Side-chain changes in a minibinder against DNA polymerase III subunit chi

The target was DNA polymerase III subunit chi from a Rhodobiaceae bacterium.

Target sequence: MTEFAFYKTSNFRVDETLYVLVQKALEKNLNSVVIFETKEALKDISIMLWSKKPESFLPHSIERDNLSNDSPIYLTTREENPNKSQIIFSPEGALVKKSKNWKRCIYIFDHDDNSSFDRLKEYYFLLENSKEKIELYEQKKGNWIKNNFMR

Starting binder: MAKKLSEAAEKAQREHGVVWSPELKEALWRFMLAVKKGDPDDLYEASLELKEELDKSSPEVISAVKQALRAMFPNGDEVVEEVLSL

Modelled complex:
């Protein structure tokens, strides 16, 4: 049964939140897919995963090749799953169209991004009406709290 | 494997003031994956990618990479020298 999570950021940027969540998944030996609307955004995140800190080493693939199947993190502009991940992250508010193919769908968006918020709010109510399992996290003063910011 | 490379990158910054580039880190990861999978064509291509980044690297960075690879291969120094000689 697919679980949905929505992270509304404020003090941290979307990319910083993505970094922490992907790192936690890696520490639990869980593979991840991250979907982007553009290759430019994908490349910016790829650099950040390697270089946010001197010790940053969040190994990932950005190309579909023979090595992609063994990467714990896969960055993509299409909804594909070469590394057999149970988790998909969408840090730009793009909707995951085949959400039931994943055990977890995680949306991250900035509180100032009204376009993404409006799209995700409409999607949230569709999920709620279908009685899906949904978690909502909003950042207050540097802390993550469970809060229904959709209402 | 990723944890050992992360520790080596941190040690390189702490002890020598050098930072591994994103391109070097990616080349190292892809090289290690190719070694693990054992496909000769993938290994050759990953070796050329790693050579390109090592050729751009300072002796301190190359030494840190050798140290990291010793933790993973009994002949880690020789592996780096073979890559550099391509």

Nothing here was measured: every structure and outcome came from computational prediction.

Round 1. We begin with L33E, in the binder's second helix, where the leucine rested against target Leu67 and Asp70. The substitution was predicted to weaken binding greatly, and the starting sequence remained the working design. The variant could not be placed reliably on the target. A likely reason was that glutamate took away a hydrophobic partner for Leu67 while bringing a negative charge close to Asp70.

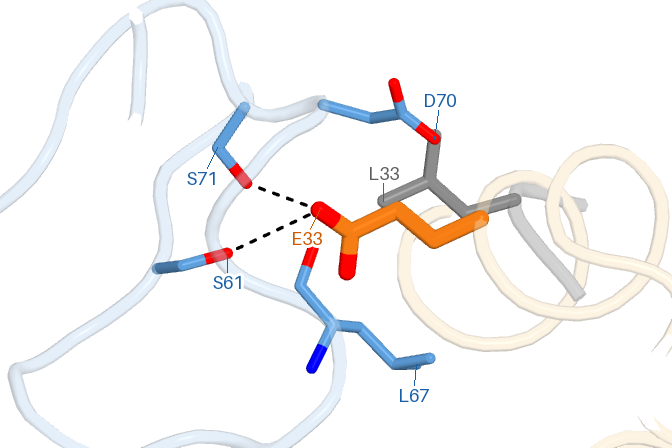
L33E near target Leu67 and Asp70, with the old side chain in gray, the new one in orange and target residues in blue. Dashes in these pictures mark polar contacts in a single prediction; the description keeps to bonds found in a majority of the models.

Round 2. One turn back along that helix, W29M replaced a tryptophan that lay against target Trp50, Phe57, Pro59 and Pro72. This variant was predicted to bind far worse and was dropped. No dependable bound arrangement emerged. Methionine is hydrophobic too, but its thin, flexible chain probably could not cover these aromatic and proline rings as the broad indole had.

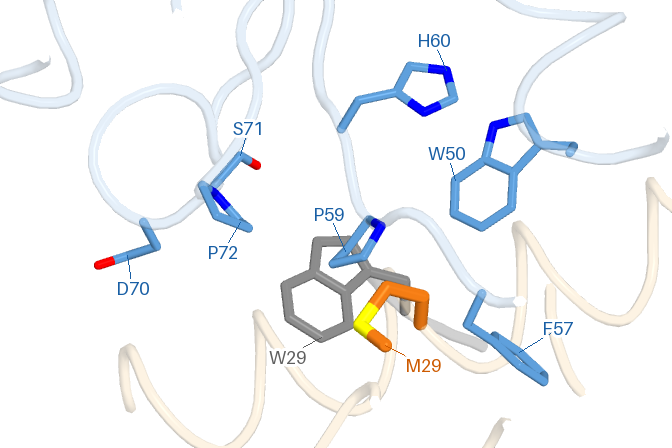
W29M among target Trp50, Phe57, Pro59 and Pro72.

Round 3. V19T changed a valine in the loop between the binder's first two helices, where it had no consistent contact with the target. The substitution was expected to help, and it entered the working design. Thr19 now touched target Pro54. Elsewhere, binder Lys3 met target Glu27 and binder Leu28 met target Phe57, while binder Lys37 lost its hydrogen bond to the backbone of target Asn66. Threonine keeps valine's branched shape but swaps a methyl for a hydroxyl, which may have let the loop settle differently.

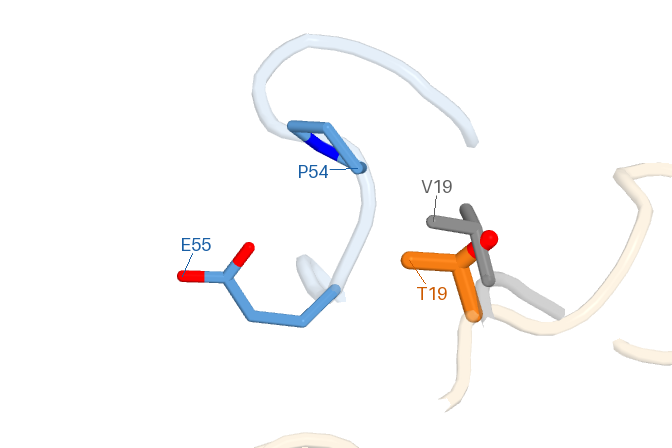
V19T beside target Pro54 and Glu55.

Round 4. In the first helix, K3G removed a lysine that touched target Leu26 and Glu27 and formed hydrogen bonds with Asn29 and the Glu27 backbone. Predicted binding stayed about the same, and the working design kept Lys3. Glycine made no lasting target contact, and binder Asp42 also came away from target Leu67. The lysine's interactions apparently added little, as often happens with flexible polar side chains near the end of a protein.

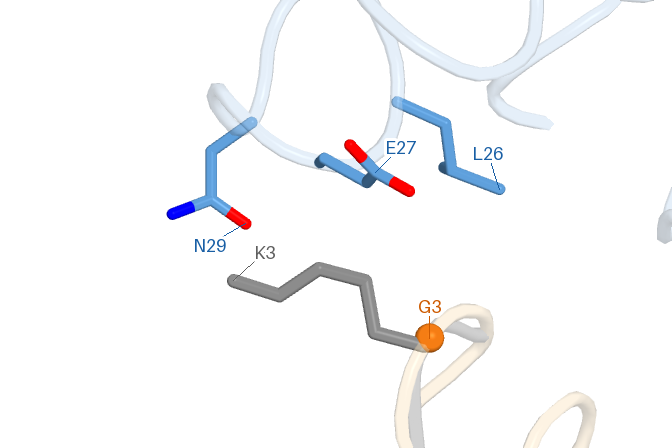
K3G with target Leu26, Glu27 and Asn29.

Round 5. W29Y returned to binder Trp29, which now contacted target Trp50, Pro59 and Pro72 and made a hydrogen bond to Ser71. The prediction was for much weaker binding, so tryptophan stayed. Tyrosine kept the Ser71 bond and touched target Trp50, Phe57, Pro59 and His60, but not Pro72. Binder Pro22 also parted from target Trp50, among other shifts. Taken with the methionine result, this suggested that the site needed the size and shape of the indole, beyond simply a hydrophobic or aromatic group.

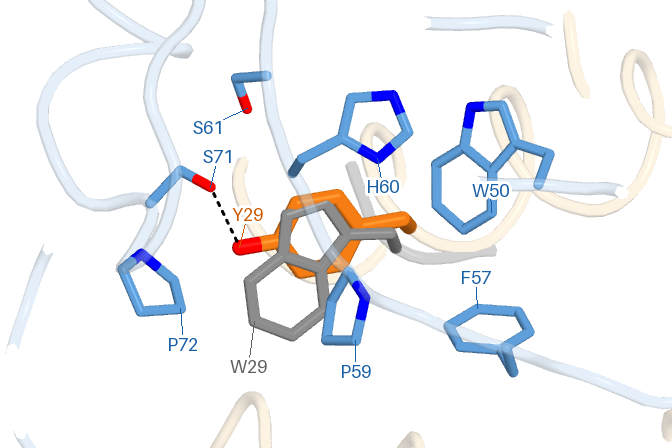
W29Y surrounded by target Trp50, Phe57, Pro59, His60, Ser71 and Pro72.

Round 6. Next came E10R, a charge reversal at a first-helix glutamate that leaned on target Ser56. It was expected to hurt and was set aside. The arginine touched target Glu55 instead, but formed no salt bridge with it. Placing opposite charges near each other was evidently not enough, perhaps because ordering a long side chain cost more than the contact returned.

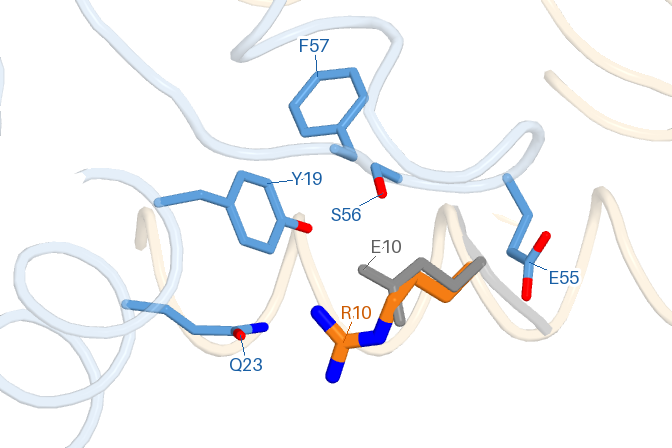
E10R near target Glu55, Ser56 and Phe57.

Round 7. K25V altered a second-helix lysine that lay along target Trp50 and Phe57 and made hydrogen bonds to the backbone of Trp50, Pro54 and Ser56. Binding was predicted to be far worse, and Lys25 was retained. The variant's position on the target was left uncertain. Lysine can run its hydrocarbon stem past aromatic rings and offer its charged tip to backbone carbonyls; short, nonpolar valine presumably lacked both the reach and the hydrogen bonding.

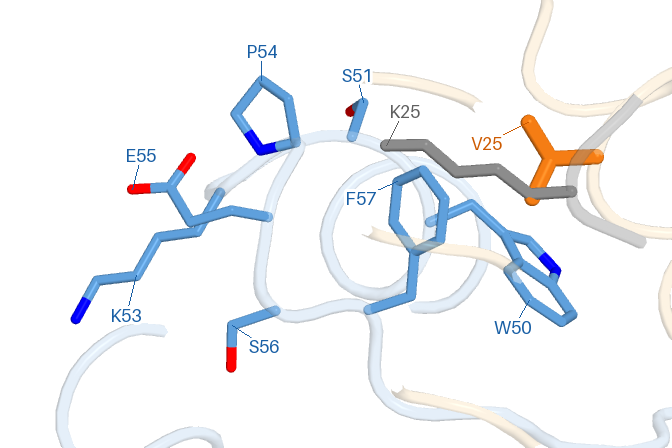
K25V with target Trp50, Pro54, Ser56 and Phe57.

Round 8. Back in the first helix, Q13K replaced a glutamine that touched target Glu55 and hydrogen-bonded to its backbone. This was predicted to weaken binding sharply and was not carried forward. Lysine still touched Glu55, but without the backbone bond. Binder Ser6 also lost its bond to the target Phe57 backbone, and binder Glu10 left target Ser56. The neutral amide may have helped align the helix with this target loop.

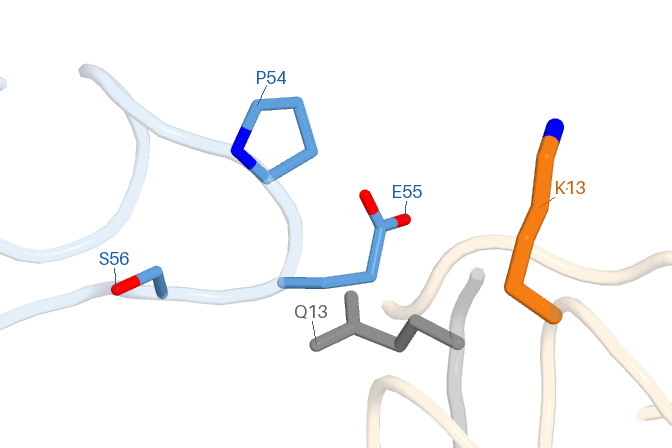
Q13K alongside target Pro54, Glu55 and Ser56.

Round 9. W20L put a smaller side chain in place of a binder loop tryptophan that contacted target Phe57. The substitution was expected to make little difference, and the working design was unchanged. Leucine had no regular contact with the target, while binder Ser6 now rested on Phe57. With other binder residues around that ring, Trp20 was probably dispensable.

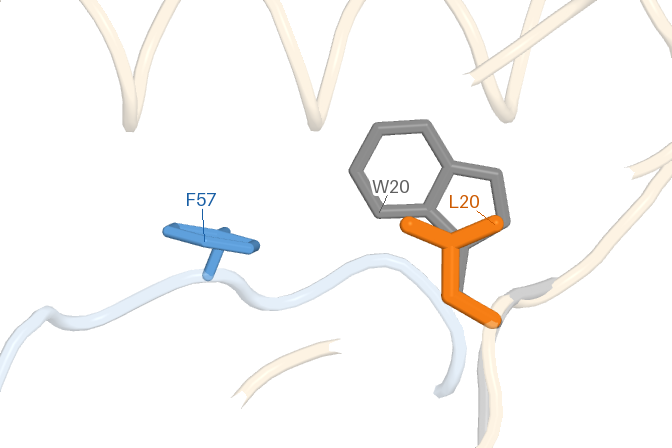
W20L and target Phe57.

Round 10. S6N enlarged a first-helix serine that touched target Pro59 and hydrogen-bonded to the Phe57 backbone. The variant was predicted to bind worse, so serine remained. Asparagine contacted target Glu55, Ser56 and Phe57, bonding to the backbone of Ser56 as well as Phe57. However, binder Glu10 lost its contact with Ser56, and binder Gln13 lost its bond to the Glu55 backbone. The larger residue seemed to have gained its interactions at the expense of its neighbors.

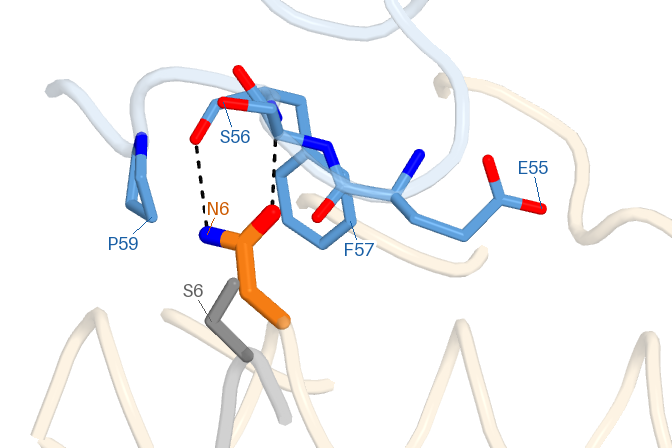
S6N near target Glu55, Ser56, Phe57 and Pro59, with the earlier binder superimposed on the new pose.

Round 11. In the second helix, E26Y put an aromatic ring where a glutamate had rested against target Trp50. It was predicted to weaken binding and was discarded. Tyrosine touched the same Trp50 and found no new partner, while binder Trp29 lost its hydrogen bond to target Ser71. The added bulk may have disturbed the seating of that nearby binder tryptophan.

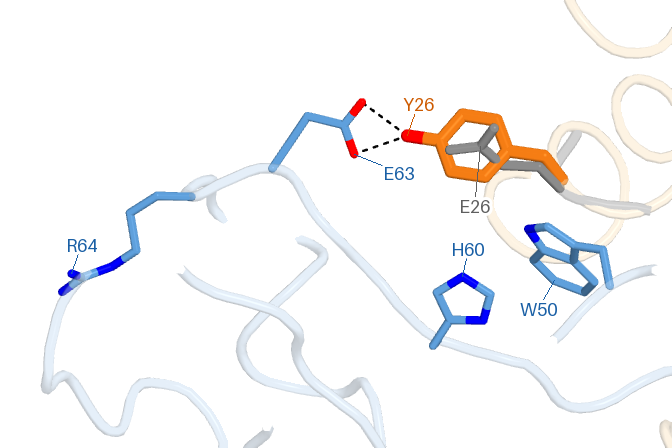
E26Y with target Trp50, His60, Glu63 and Arg64.

Round 12. L33H revisited the binder leucine lying against target Leu67 and Asp70. The substitution was expected to hurt a great deal, and leucine was kept. Histidine preserved those contacts and added hydrogen bonds to target Asp70 and the Asn66 backbone. Binder Lys37 gained a salt bridge to Asp70, but binder Arg30 lost its own to target Asp65. The new polar interactions probably did not repay that loss and the cost of stripping water from histidine beside Leu67.

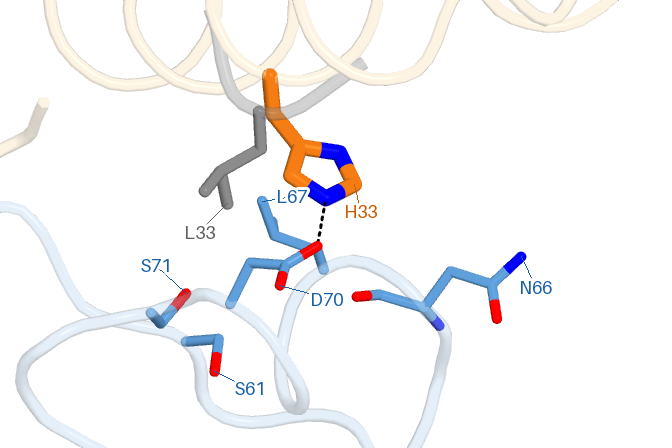
L33H beside target Asn66, Leu67 and Asp70.

Round 13. At the start of the first helix, A2L lengthened an alanine that sat against target Pro59 and Pro72. Much worse binding was predicted, which left Ala2 in place. Leucine kept the proline contacts and reached target Leu26, while binder Lys3 stopped resting on target Glu27. These small changes did not explain so large an effect, though the site may have had room only for a short side chain.

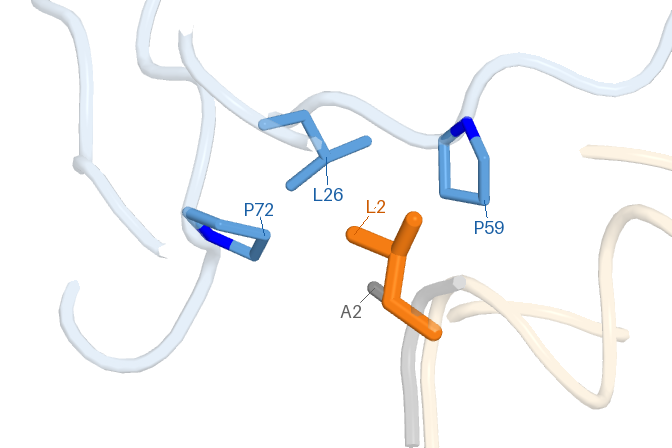
A2L among target Leu26, Pro59 and Pro72.

Round 14. A turn further along, L5F exchanged a binder leucine that touched target Phe57 for phenylalanine. This was predicted to strengthen binding, and Phe5 joined Thr19 in the working design. The new ring contacted the same Phe57, and binder Asp42 lost its contact with target Leu67. Since no new partner appeared, the gain plausibly came from a better fit between aromatic rings.

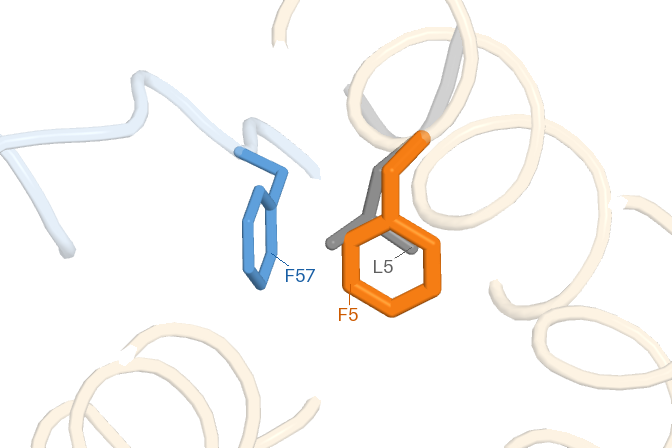
L5F next to target Phe57.

Round 15. V18I added one carbon to a binder loop valine that only grazed target Glu55. The variant was predicted to bind far worse, and valine stayed. Isoleucine likewise just brushed Glu55, but hydrogen bonds to the target backbone disappeared elsewhere: from binder Lys3 to Glu27, and from binder Ser6 and Glu10 to Phe57. The local contact offered no explanation; possibly the extra bulk shifted the first helix.

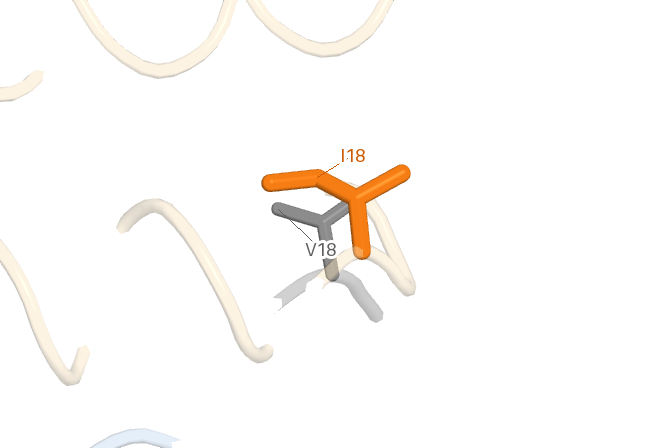
V18I in the binder loop, with no target residue near enough to appear.

Round 16. K25E reversed the charge of binder Lys25, which still lay against target Trp50 and Phe57 and bonded to the backbone of Trp50, Pro54 and Ser56. This was expected to hurt severely and was not adopted. As with valine, no trustworthy bound structure resulted. A carboxylate cannot donate hydrogen bonds and would tend to repel carbonyl oxygens, so both substitutions pointed to a need for lysine's ammonium group.

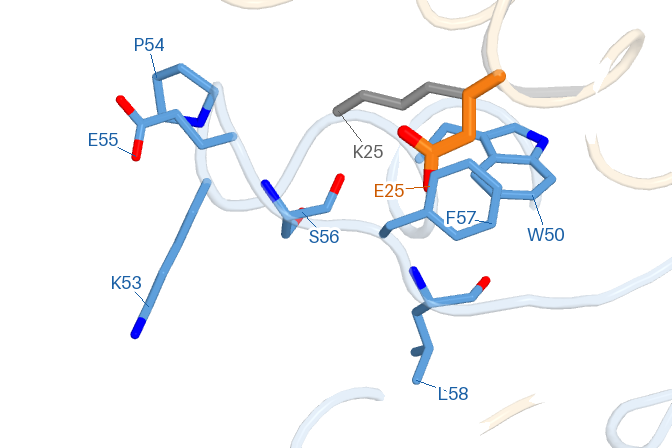
K25E near target Trp50, Pro54, Ser56 and Phe57, with the variant superimposed on the earlier design's pose.

Round 17. L33Y placed tyrosine at binder Leu33, which by now touched target Leu67, Asp70 and Ser71. It was predicted to weaken binding greatly, so the working design held on to leucine. The modelled complex was too uncertain to give new contacts. Considered with glutamate and histidine, tyrosine suggested that this spot preferred a compact aliphatic side chain to a charge or a polar ring.

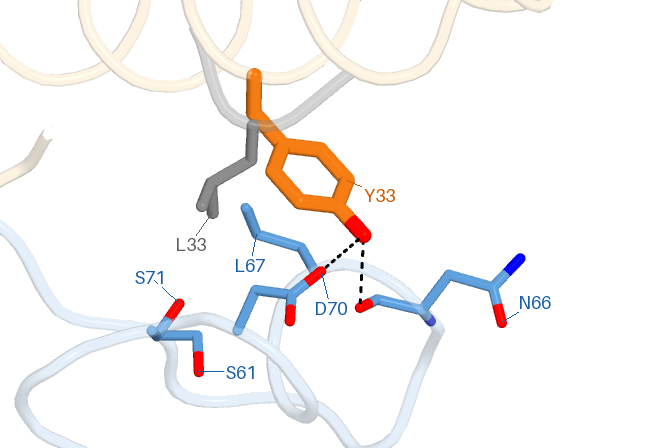
L33Y with target Asn66, Leu67, Asp70 and Ser71.

The best design overall was the one from round 14, carrying V19T and L5F. It was predicted to bind far better than the starting binder, and its interface was modelled with confidence.

Final binder: MAKKFSEAAEKAQREHGVTWSPELKEALWRFMLAVKKGDPDDLYEASLELKEELDKSSPEVISAVKQALRAMFPNGDEVVEEVLSL

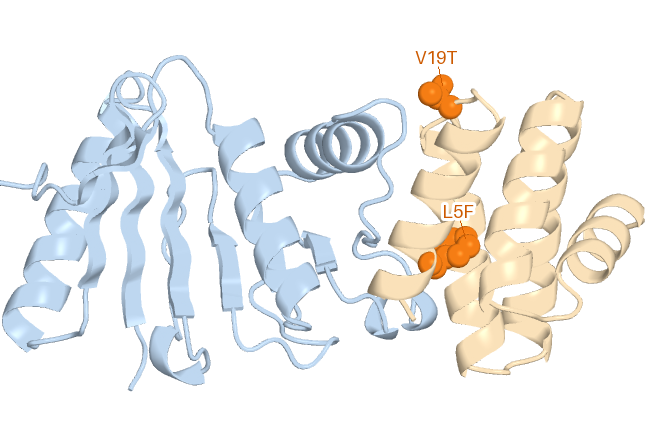
The whole final complex, with the target in pale blue, the binder in pale orange and the side chains from L5F and V19T as orange spheres.

So what did this target want from a binder? On the binder's second helix, the predictions favored lysine at position 25 to reach the target backbone at Trp50, Pro54 and Ser56; tryptophan at 29 to span target Trp50, Phe57, Pro59 and Pro72; and leucine at 33 against target Leu67 and Asp70. These appeared to carry the interface, since every replacement tried was expected to hurt badly.

On the first helix, the predictions favored small residues at positions 2 and 6, an aromatic ring at 5 against target Phe57, and glutamate at 10 and glutamine at 13 to hydrogen-bond with the backbone of the target loop. In the binder's own loop they preferred threonine at 19 and valine at 18. Binder Lys3 and Trp20 seemed less important, each tolerating the one substitution tried.

The predictions argued against extra bulk at binder positions 2, 6, 18 and 26, against charged or polar side chains at 33, and against positive charges at 10 or 13, even with target Glu55 nearby. They also showed that added contacts could accompany weaker predicted binding, so a new side chain was best judged together with what happened to its neighbors.